# Designing a minibinder against the chaperone Skp

The target is the molecular chaperone Skp from Acetobacteraceae.

Target sequence: MRSSIMARTGHARLRGALCGLAIALTPALAMAQDAGGQQQNPILPMPPVPEFKPLPAGTKPAAPVIGIFNTQQIMAQSTAVQKLQTELGNRREALVKDVRAEDTQLQALRQSIIKAGKAPTPEQQQDLQKRVMADRTKFGNRNRILEEDAQVALNQVQREMQQVVSAIAAARGMNMVLQAGTAALHDNSLDISDQVVTYLNQVLPTVYLPGPTEDPEEIAKSGKYPVMPFQPADNGGE

Starting binder: NQSLYLGNRLFFFNFLLNMAADDFDDFSDDQRREFRRLRRDHDDLKERFEASNGDSDAQRQLRRDLQRFYRRLRRFSRDIL

Here is the predicted structure of the unmutated complex.
């Protein structure tokens, strides 16, 4: 049963200014913004194009035999995915606990300086700043690893699901398989999602997940496994 | 194929949101508002995905919107640490 959101705000988080000014400095983003810059849509010519002559009769395509599958349903019912949710959730909880412990230590350190009754020395300020910067890097890397571990693990389930769909299509003589939602209505007999889930859970009840201290980017460099492009925010895979 | 890619990205984003949800009690008011917005925007993207099959222009636009959504989600994930 999925736990519901509980109402209580907390603030024990170290908030680094980590944005790195990613947005800063933007000189000119293209700004064709309001109608003031473009007075009107011009009228453009529409030259004639050649008429295309009718073609002779050709061979008829095969009669369609269609399957339907729902990716979201299949992934949600994957035993491997459910185990991943639990394991990566536990790893995230450990990360948050370590962040909170560090925030508590930093707060106690700042209080001890104040209680001494004097302004922090330049060395104390530099040491605090170094620690905050080190924390930002360390916890940021752990958070990145957690997200990349999820991507590595889910990718395995997604690749196996594609193979299962293809095998079912071949075995049942389907020459077209559509994602659910393509048709306004369909007969339930076309939907193979439950069959996909059954096979997927038989062949892939668990997946490889990097260990808690392993960096998937370093594993990729090691040559232990084939690699795929990481999908950066700007280039979303082709 | 593009439809499988988009569906896989939507599932990955939901997976990340579900991991973050366990900390909701500790979010600030601003963080709770952004989390609820991310949930709503994810639901809207999912509805658009389900309606976009067979429409390559809609799927190309959806791919761009998913990239922007992912940047927001990653920023949020760091912010709630």
């Amino acid at each position: 049963m999925r736990s519901s959101i509980m109402a209580r705000t907390g603030h024990a988080r170290l908030r680094g200014a980590l944005c790195g000014l990613a947005i800063a400095l933007t000189p000119a983003l293209a700004m064709a913004q309001d109608a003031g810059g473009q007075q009107q849509n011009p009228i453009l010519p529409m030259p004639p194009v050649p008429e295309f002559k009718p073609l002779p009769a050709g061979t008829k395509p095969a009669a369609p035999v269609i399957g339907i599958f729902n990716t979201q349903q299949i992934m949600a019912q994957s035993t491997a995915v459910q185990k991943l949710q639990t394991e990566l959730g536990n790893r995230r909880e450990a990360l948050v606990k370590d962040v909170r412990a560090e925030d508590t230590q930093l707060q106690a350190l700042r209080q001890s300086i104040i209680k001494a009754g004097k302004a922090p020395t330049p060395e104390q300020q530099q040491d605090l700043q170094k620690r905050v910067m080190a924390d930002r890097t360390k916890f940021g890397n752990r958070n990145r690893i957690l997200e990349e571990d999820a991507q590595v693990a889910l990718n395995q389930v997604q690749r196996e699901m594609q193979q299962v769909v293809s095998a079912i299509a071949a075995a049942r003589g389907m020459n077209m398989v559509l994602q659910a939602g393509t048709a306004a209505l369909h007969d339930n007999s076309l939907d193979i999602s439950d069959q996909v889930v059954t096979y997927l859970n038989q062949v892939l009840p668990t997946v490889y997940l990097p260990g808690p201290t392993e960096d998937p980017e370093e594993i990729a460099k090691s040559g232990k496994y084939p690699v795929m492009p990481f999908q950066p925010a700007d280039n979303g895979g082709e | 194929n593009q439809s499988l890619y988009l569906g896989n990205r939507l599932f990955f984003f939901n997976f990340l949101l579900n991991m973050a949800a366990d900390d909701f009690d500790d979010f600030s008011d601003d963080q709770r508002r952004e989390f609820r917005r991310l949930r709503r925007d994810h639901d809207d993207l999912k509805e658009r995905f389900e309606a976009s099959n067979g429409d390559s222009d809609a799927q190309r636009q959806l791919r761009r919107d998913l990239q922007r959504f992912y940047r927001r989600l990653r920023r949020f994930s760091r912010d709630i640490l």

Every structure and every effect on binding described here is a computer prediction, not a measurement.

## Helix 1 and the flanking helix 3

Q: In the starting binder, our first reference, R9 hydrogen-bonds to target Q151, R71 grazes target A233, and R74 forms a salt bridge with target E147. What does R9->I/R71->W/R74->E do?

A: The mutant ranks about the same, so the reference stays. I9 rests on target Q231 and W71 on A233, perhaps offsetting the lost bonds and the negative charge now beside target E147.

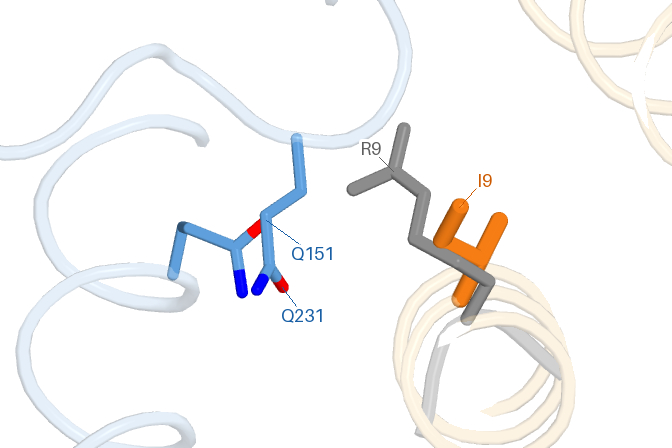
R9->I near target Q151 and Q231, with the old side chain gray, the new one orange and target residues blue. These views use one predicted model apiece and draw its polar contacts as dashes; only those that persist from model to model count as bonds in the text.

Q: Binder F15 nestles among target V81, L84, Q85, L88, A150 and L154, while Y5 meets target Q231 and A20 brushes target R92. How does Y5->T/F15->L/A20->D fare?

A: It is a far poorer predicted binder. No reliable pose emerges, so its contacts are unknown. Leucine may fit that largely hydrophobic patch badly, but any of the three mutations could be responsible.

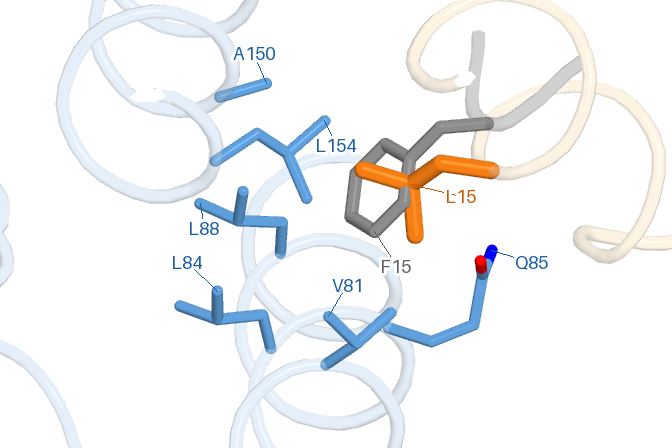
F15->L, overlaid on the reference pose, among target V81, L84, L88 and L154.

Q: Binder Y5 lies against target Q231, M19 against L88, and the terminal L81 against L95 and N143. What about Y5->Q/M19->E/L81->F?

A: The predicted loss is large. Q5 has no stable partner, although E19 hydrogen-bonds to target G89 and R92, and F81 adds target R92 and V99. Trading the hydrophobic contact with target L88 for a charge is plausibly costly.

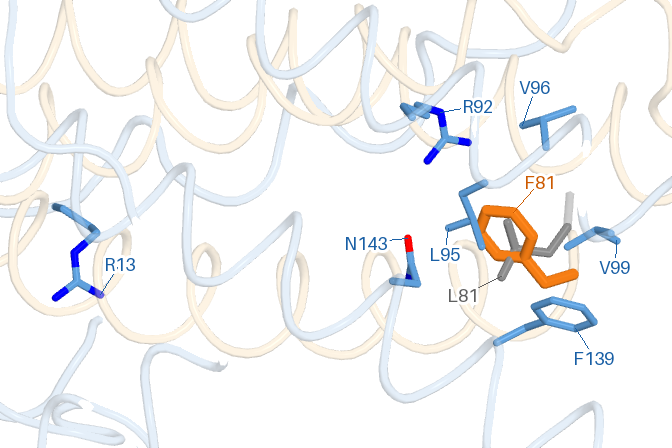
L81->F beside target R92, L95, V99 and N143.

Q: Binder L10 and R71 only skim target Q72 and A233, and F24 has no lasting contact. Does L10->F/F24->Y/R71->V matter?

A: It ranks worse. None of the new side chains engages, yet the pose shifts: binder F11 loses target L154, and F15 loses target V81 and L84. The effect is probably indirect.

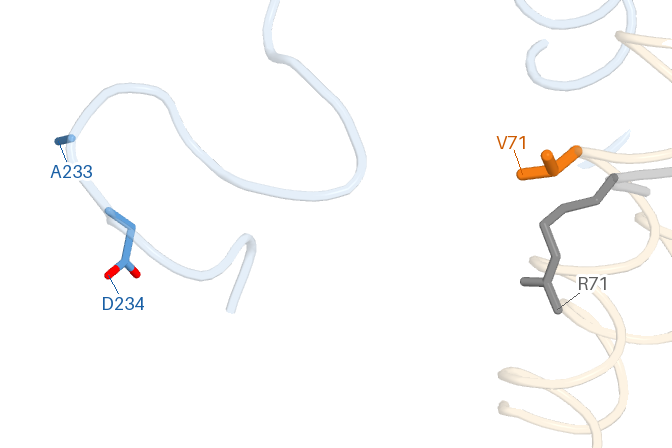
R71->V near target A233 and D234.

## The hydrophobic middle of helix 1

Q: Binder F11 sits among target Q72, M75, A76, V81 and L154, next to the patch under F15, while L81 touches target L95 and N143. What follows from F11->L/F15->Y/L81->I?

A: The mutant is expected to be a much weaker binder. In a shifted pose, L11 touches only target T71 and Y15 loses target V81 and L84, while I81 keeps its predecessor's partners. Poorer filling of the central patch is the likely cause.

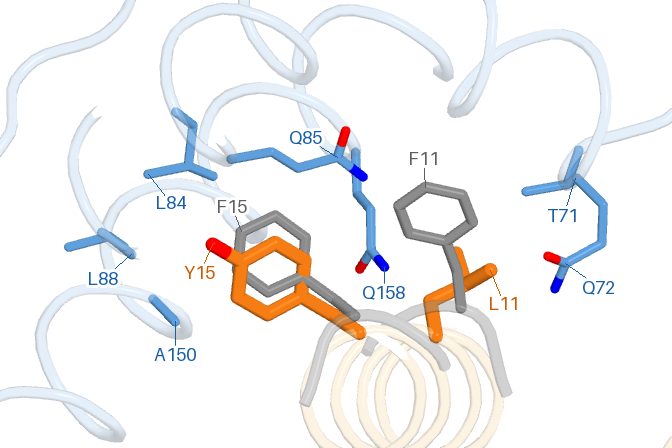
F15->Y and F11->L with target T71, Q72, L84, Q85 and L88.

Q: Binder G7 hydrogen-bonds to target Q72 through its backbone, F15 occupies the central patch, and M19 leans on target L88. How does G7->E/F15->M/M19->L compare?

A: It is a better predicted binder and becomes the reference. The pose shifts, and E7 adds hydrogen bonds to target T71 and Q179. M15 contacts target L84, Q85 and L154, and L19 keeps L88. Glutamate reaches polar partners that glycine cannot, which may help, though no mutant isolates it.

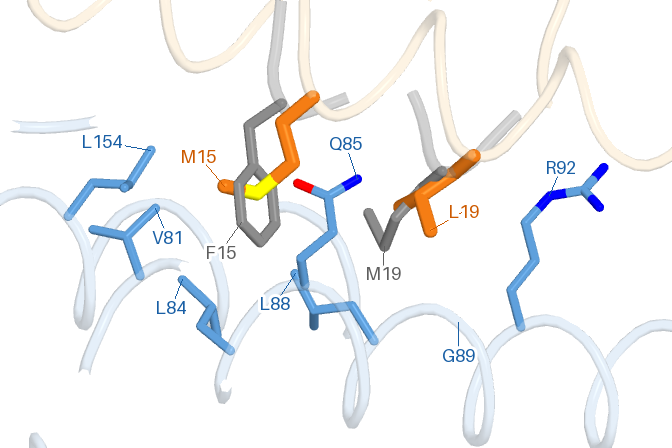
F15->M and M19->L against target L84, Q85, L88 and L154.

Q: Binder F11 and M15 now share the patch around target L154, and R78 grazes target N143. What does F11->Y/M15->F/R78->I bring?

A: There is no clear predicted change, and the reference stays. F15 regains target L88 and A150, while Y11 loses target Q72, A76 and V81. The effects may cancel.

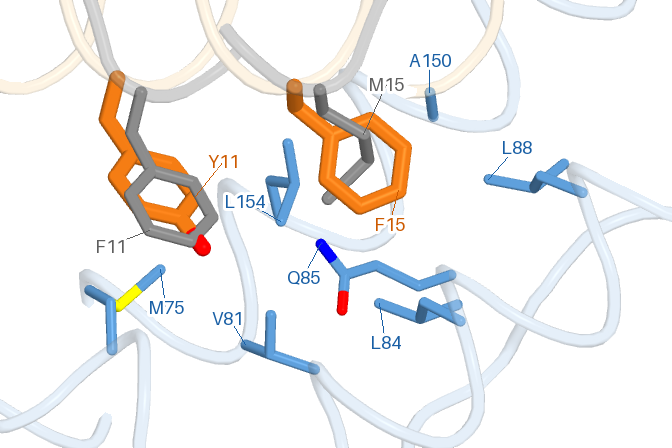
M15->F and F11->Y among target M75, L84, L88, A150 and L154.

## The start of helix 1 and the binder's tail

Q: Binder E7 hydrogen-bonds to target T71 and Q179, L19 rests on target L88, and R64 skims target E238. What about E7->D/L19->A/R64->E?

A: It is computed to be unfavorable. D7 keeps those bonds and adds another to target Q72, but A19 loses L88 and E64 has no stable partner. Alanine is probably too short to cover the target's leucine.

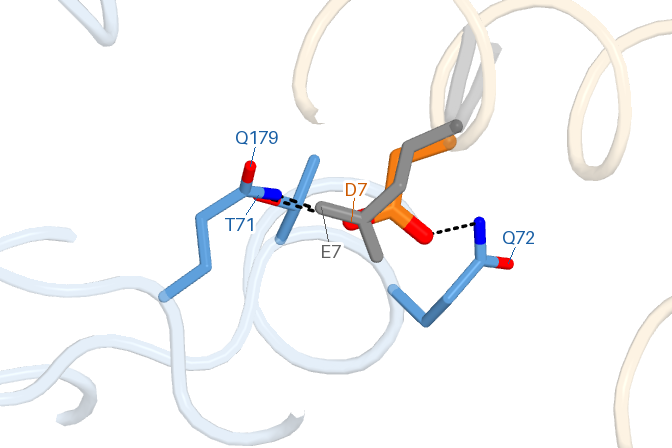
E7->D with target T71, Q72 and Q179.

Q: Binder Y5 lies along target F230, Q231 and P232, hydrogen-bonding to Q231, while S3 and I80 brush target Q179 and R92. Where does S3->T/Y5->W/I80->M land?

A: It ranks worse. W5 retains target Q231 and P232 and bonds to the F230 backbone, T3 settles against target Q179, and M80 stays marginal. These contacts do not explain the loss.

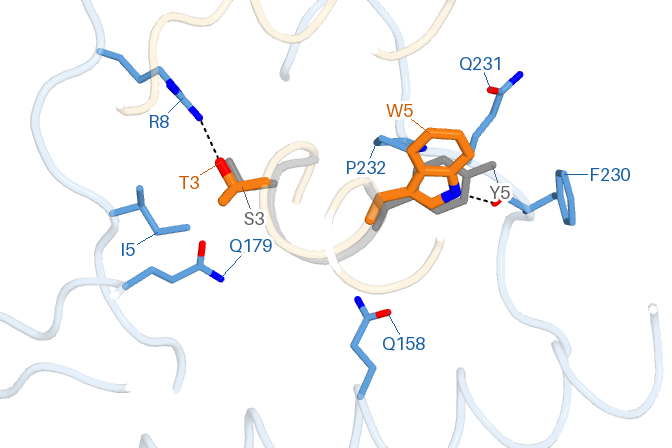
Y5->W and S3->T near target Q179, F230, Q231 and P232.

Q: Binder N8 hydrogen-bonds to target Q151 and Q158, R63 bonds to the target's P232 backbone, and R64 hardly reaches target E238. What happens with N8->D/R63->Q/R64->T?

A: The result is a predicted loss. The pose moves, and none of the new residues holds a contact. Unlike asparagine, aspartate's charged side chain cannot donate hydrogen bonds, which may contribute.

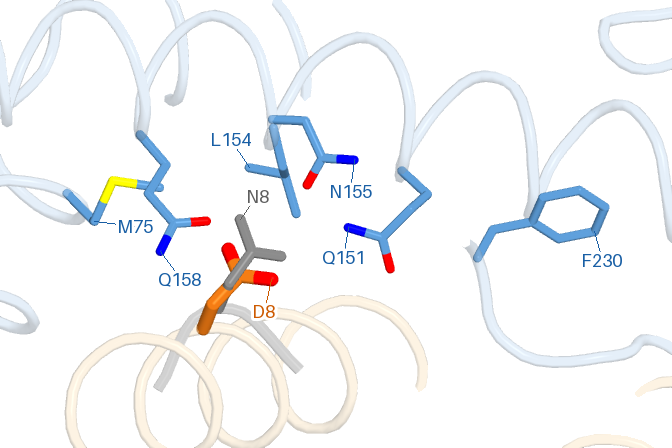
N8->D facing target Q151, N155 and Q158.

Q: Binder F12 covers target E147, A150, Q151 and L154, Y5 lines the target loop around Q231, and S77 grazes target N143 and E147. How does Y5->S/F12->E/S77->A do?

A: It is expected to be a weaker binder. With the pose shifted, E12 bonds to target Q151 but loses E147 and A150, S5 turns to target Q158, and A77 stays peripheral. A carboxylate likely suits this partly acidic, partly nonpolar surface less than a ring does.

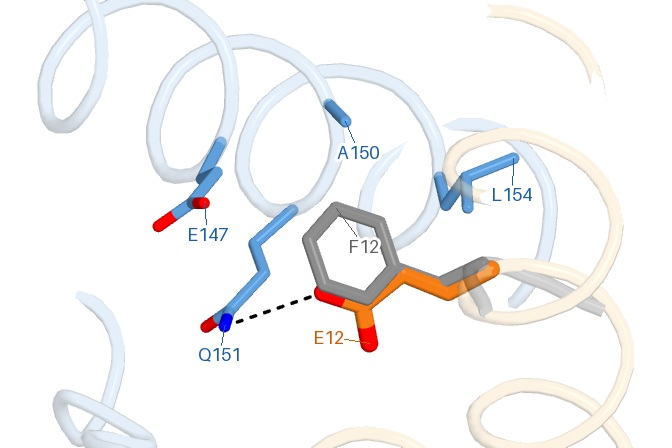
F12->E over target E147, A150, Q151 and L154.

Q: Binder E7 bonds to target T71 and Q179, D26 brushes target R100, and L81 meets target L95, V99 and N143. What does E7->Q/D26->N/L81->F yield?

A: It yields a poorer predicted binder. Q7 loses the hydrogen bond to target T71, F81 exchanges target V99 for V96, and N26 remains marginal. Removing the acids or enlarging the tail could each be responsible.

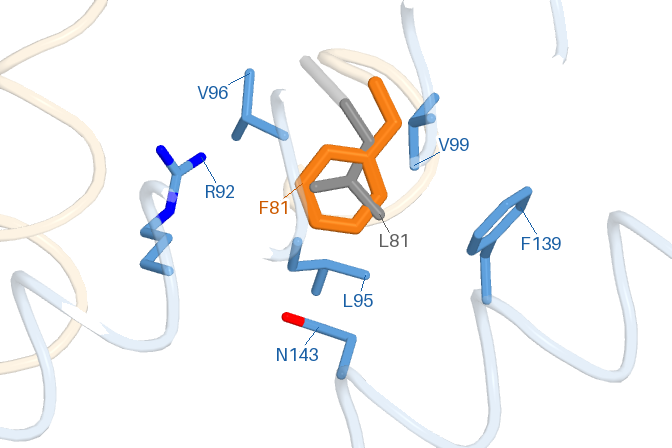
L81->F among target L95, V96, V99 and N143.

## Around target E147 and the neighboring patch

Q: Binder L16 rests on target E147, while E50 and R78 skim target G181 and N143. What comes of L16->I/E50->V/R78->N?

A: It ranks about level and is not kept. I16 retains target E147, V50 has no stable contact, and N78 hydrogen-bonds to target N143. A bond at the rim may add little because water competes for it.

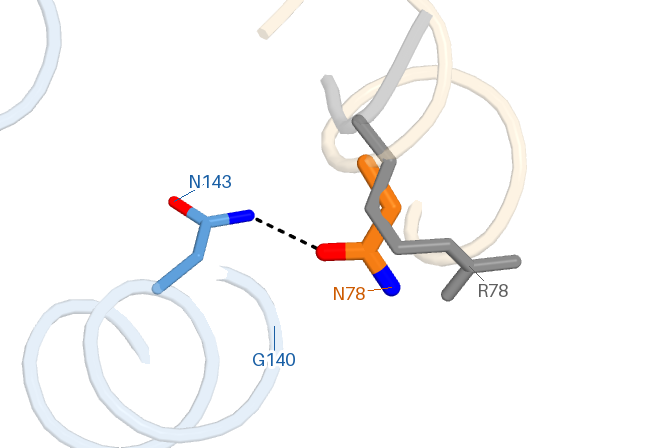
R78->N beside target G140 and N143.

Q: Binder R9 hydrogen-bonds to target Q151, while A20 and R78 only graze target R92 and N143. How does R9->K/A20->Y/R78->I fare?

A: This is a predicted gain, and the mutant becomes the reference. Y20 lies against target R92 and hydrogen-bonds to E147, while binder M15 and L19 pick up target L88 and R92. K9 and I78 keep the old contacts, so tyrosine is the likeliest contributor, though it is not tested alone.

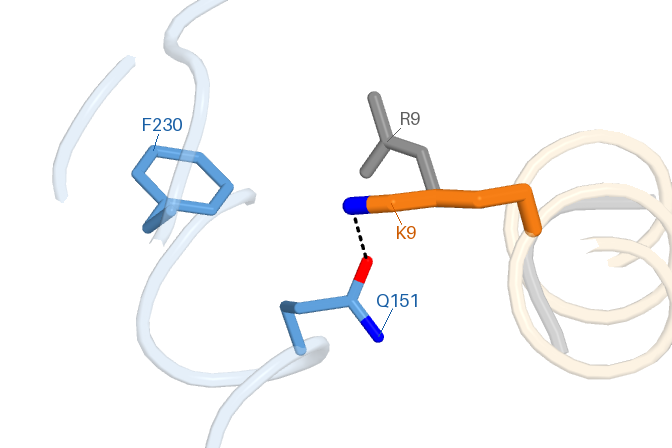
R9->K near target Q151 and F230.

Q: Binder Y20 and Y70 both bond to target E147, with Y70 also touching target F230 and A233, and R71 touching target A233 and N235. What about Y20->W/Y70->V/R71->K?

A: It is computed to be unfavorable. W20 keeps only target R92, V70 disengages, and K71 just brushes target E238. Binder R74 also loses its salt bridge to E147, so stripping that target glutamate of partners is a plausible cause.

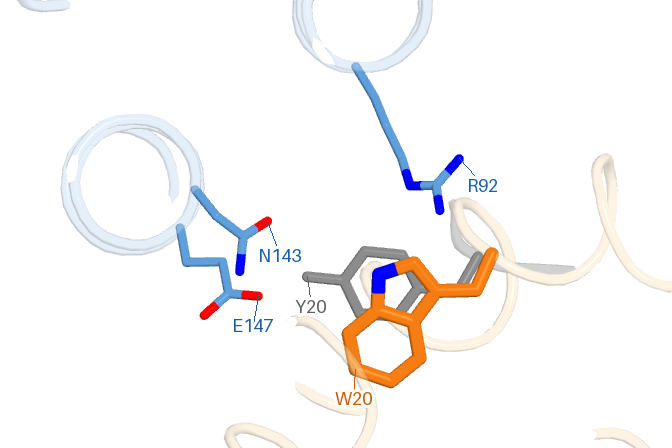
Y20->W with target R92, N143 and E147.

Q: Binder S3 skims target Q179, F11 fills the patch around target M75, and Y70 bonds to target E147. Where does S3->N/F11->Y/Y70->L rank?

A: It ranks worse. N3 has no stable partner, Y11 loses target Q72 and A76, and L70 touches target F230 and Q231 without bonding to E147. Since Y11 appeared earlier in a neutral mutant, suspicion leans toward position 70.

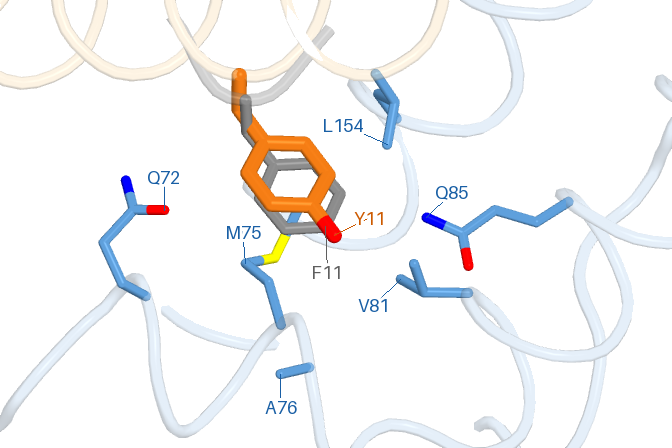
F11->Y among target Q72, M75, A76, V81 and L154.

Q: Binder E7 now bonds to target T71 and Q72, F12 covers target E147, A150, Q151 and L154, and M15 meets target L84, Q85, L88 and L154. What does E7->Y/F12->W/M15->N do?

A: The mutant is a poorer predicted binder. The pose shifts, and although W12 and N15 hydrogen-bond to the target's E147 backbone and Q85, Y7 makes no such bonds and N15 loses target L84 and L88. The new bonds probably cannot repay those losses.

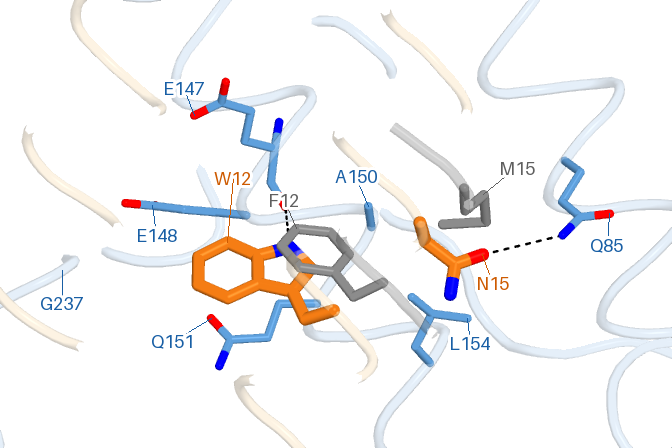
F12->W and M15->N near target Q85, E147, A150, Q151 and L154.

## The whole interface

The best design overall carries G7->E/R9->K/F15->M/M19->L/A20->Y/R78->I. It is expected to be a stronger binder than the start, and its interface is modelled with confidence.

Final binder: NQSLYLENKLFFFNMLLNLYADDFDDFSDDQRREFRRLRRDHDDLKERFEASNGDSDAQRQLRRDLQRFYRRLRRFSIDIL

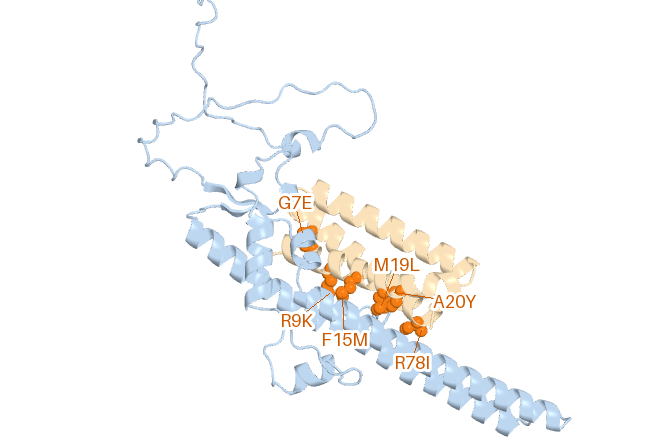
The final complex, with the target pale blue, the binder pale orange and side chains that differ from the start as orange spheres.

Because the mutations always come in threes, preferences at single positions are inferences. The predictions favor a hydrophobic stripe on binder helix 1, facing target M75, V81, L84, L88 and L154: phenylalanine at 11 and 12, methionine or phenylalanine at 15, and leucine at 19.

Around that stripe they favor polar partners. These are binder E7 for target T71 and Q72, N8 for target Q151, N155 and Q158, and tyrosines at 20 and 70 for target E147. Binder D23, D26 and R74 add salt bridges to target R92, R100 and E147, though one mutant gives up the last without a net predicted cost.

The predictions disfavor an acid at binder position 8, 12 or 19, leucine at 11, alanine at 19, and leucine, tyrosine or asparagine at 15. They also favor keeping binder Y5 and L81, since every mutant that replaces either ranks worse.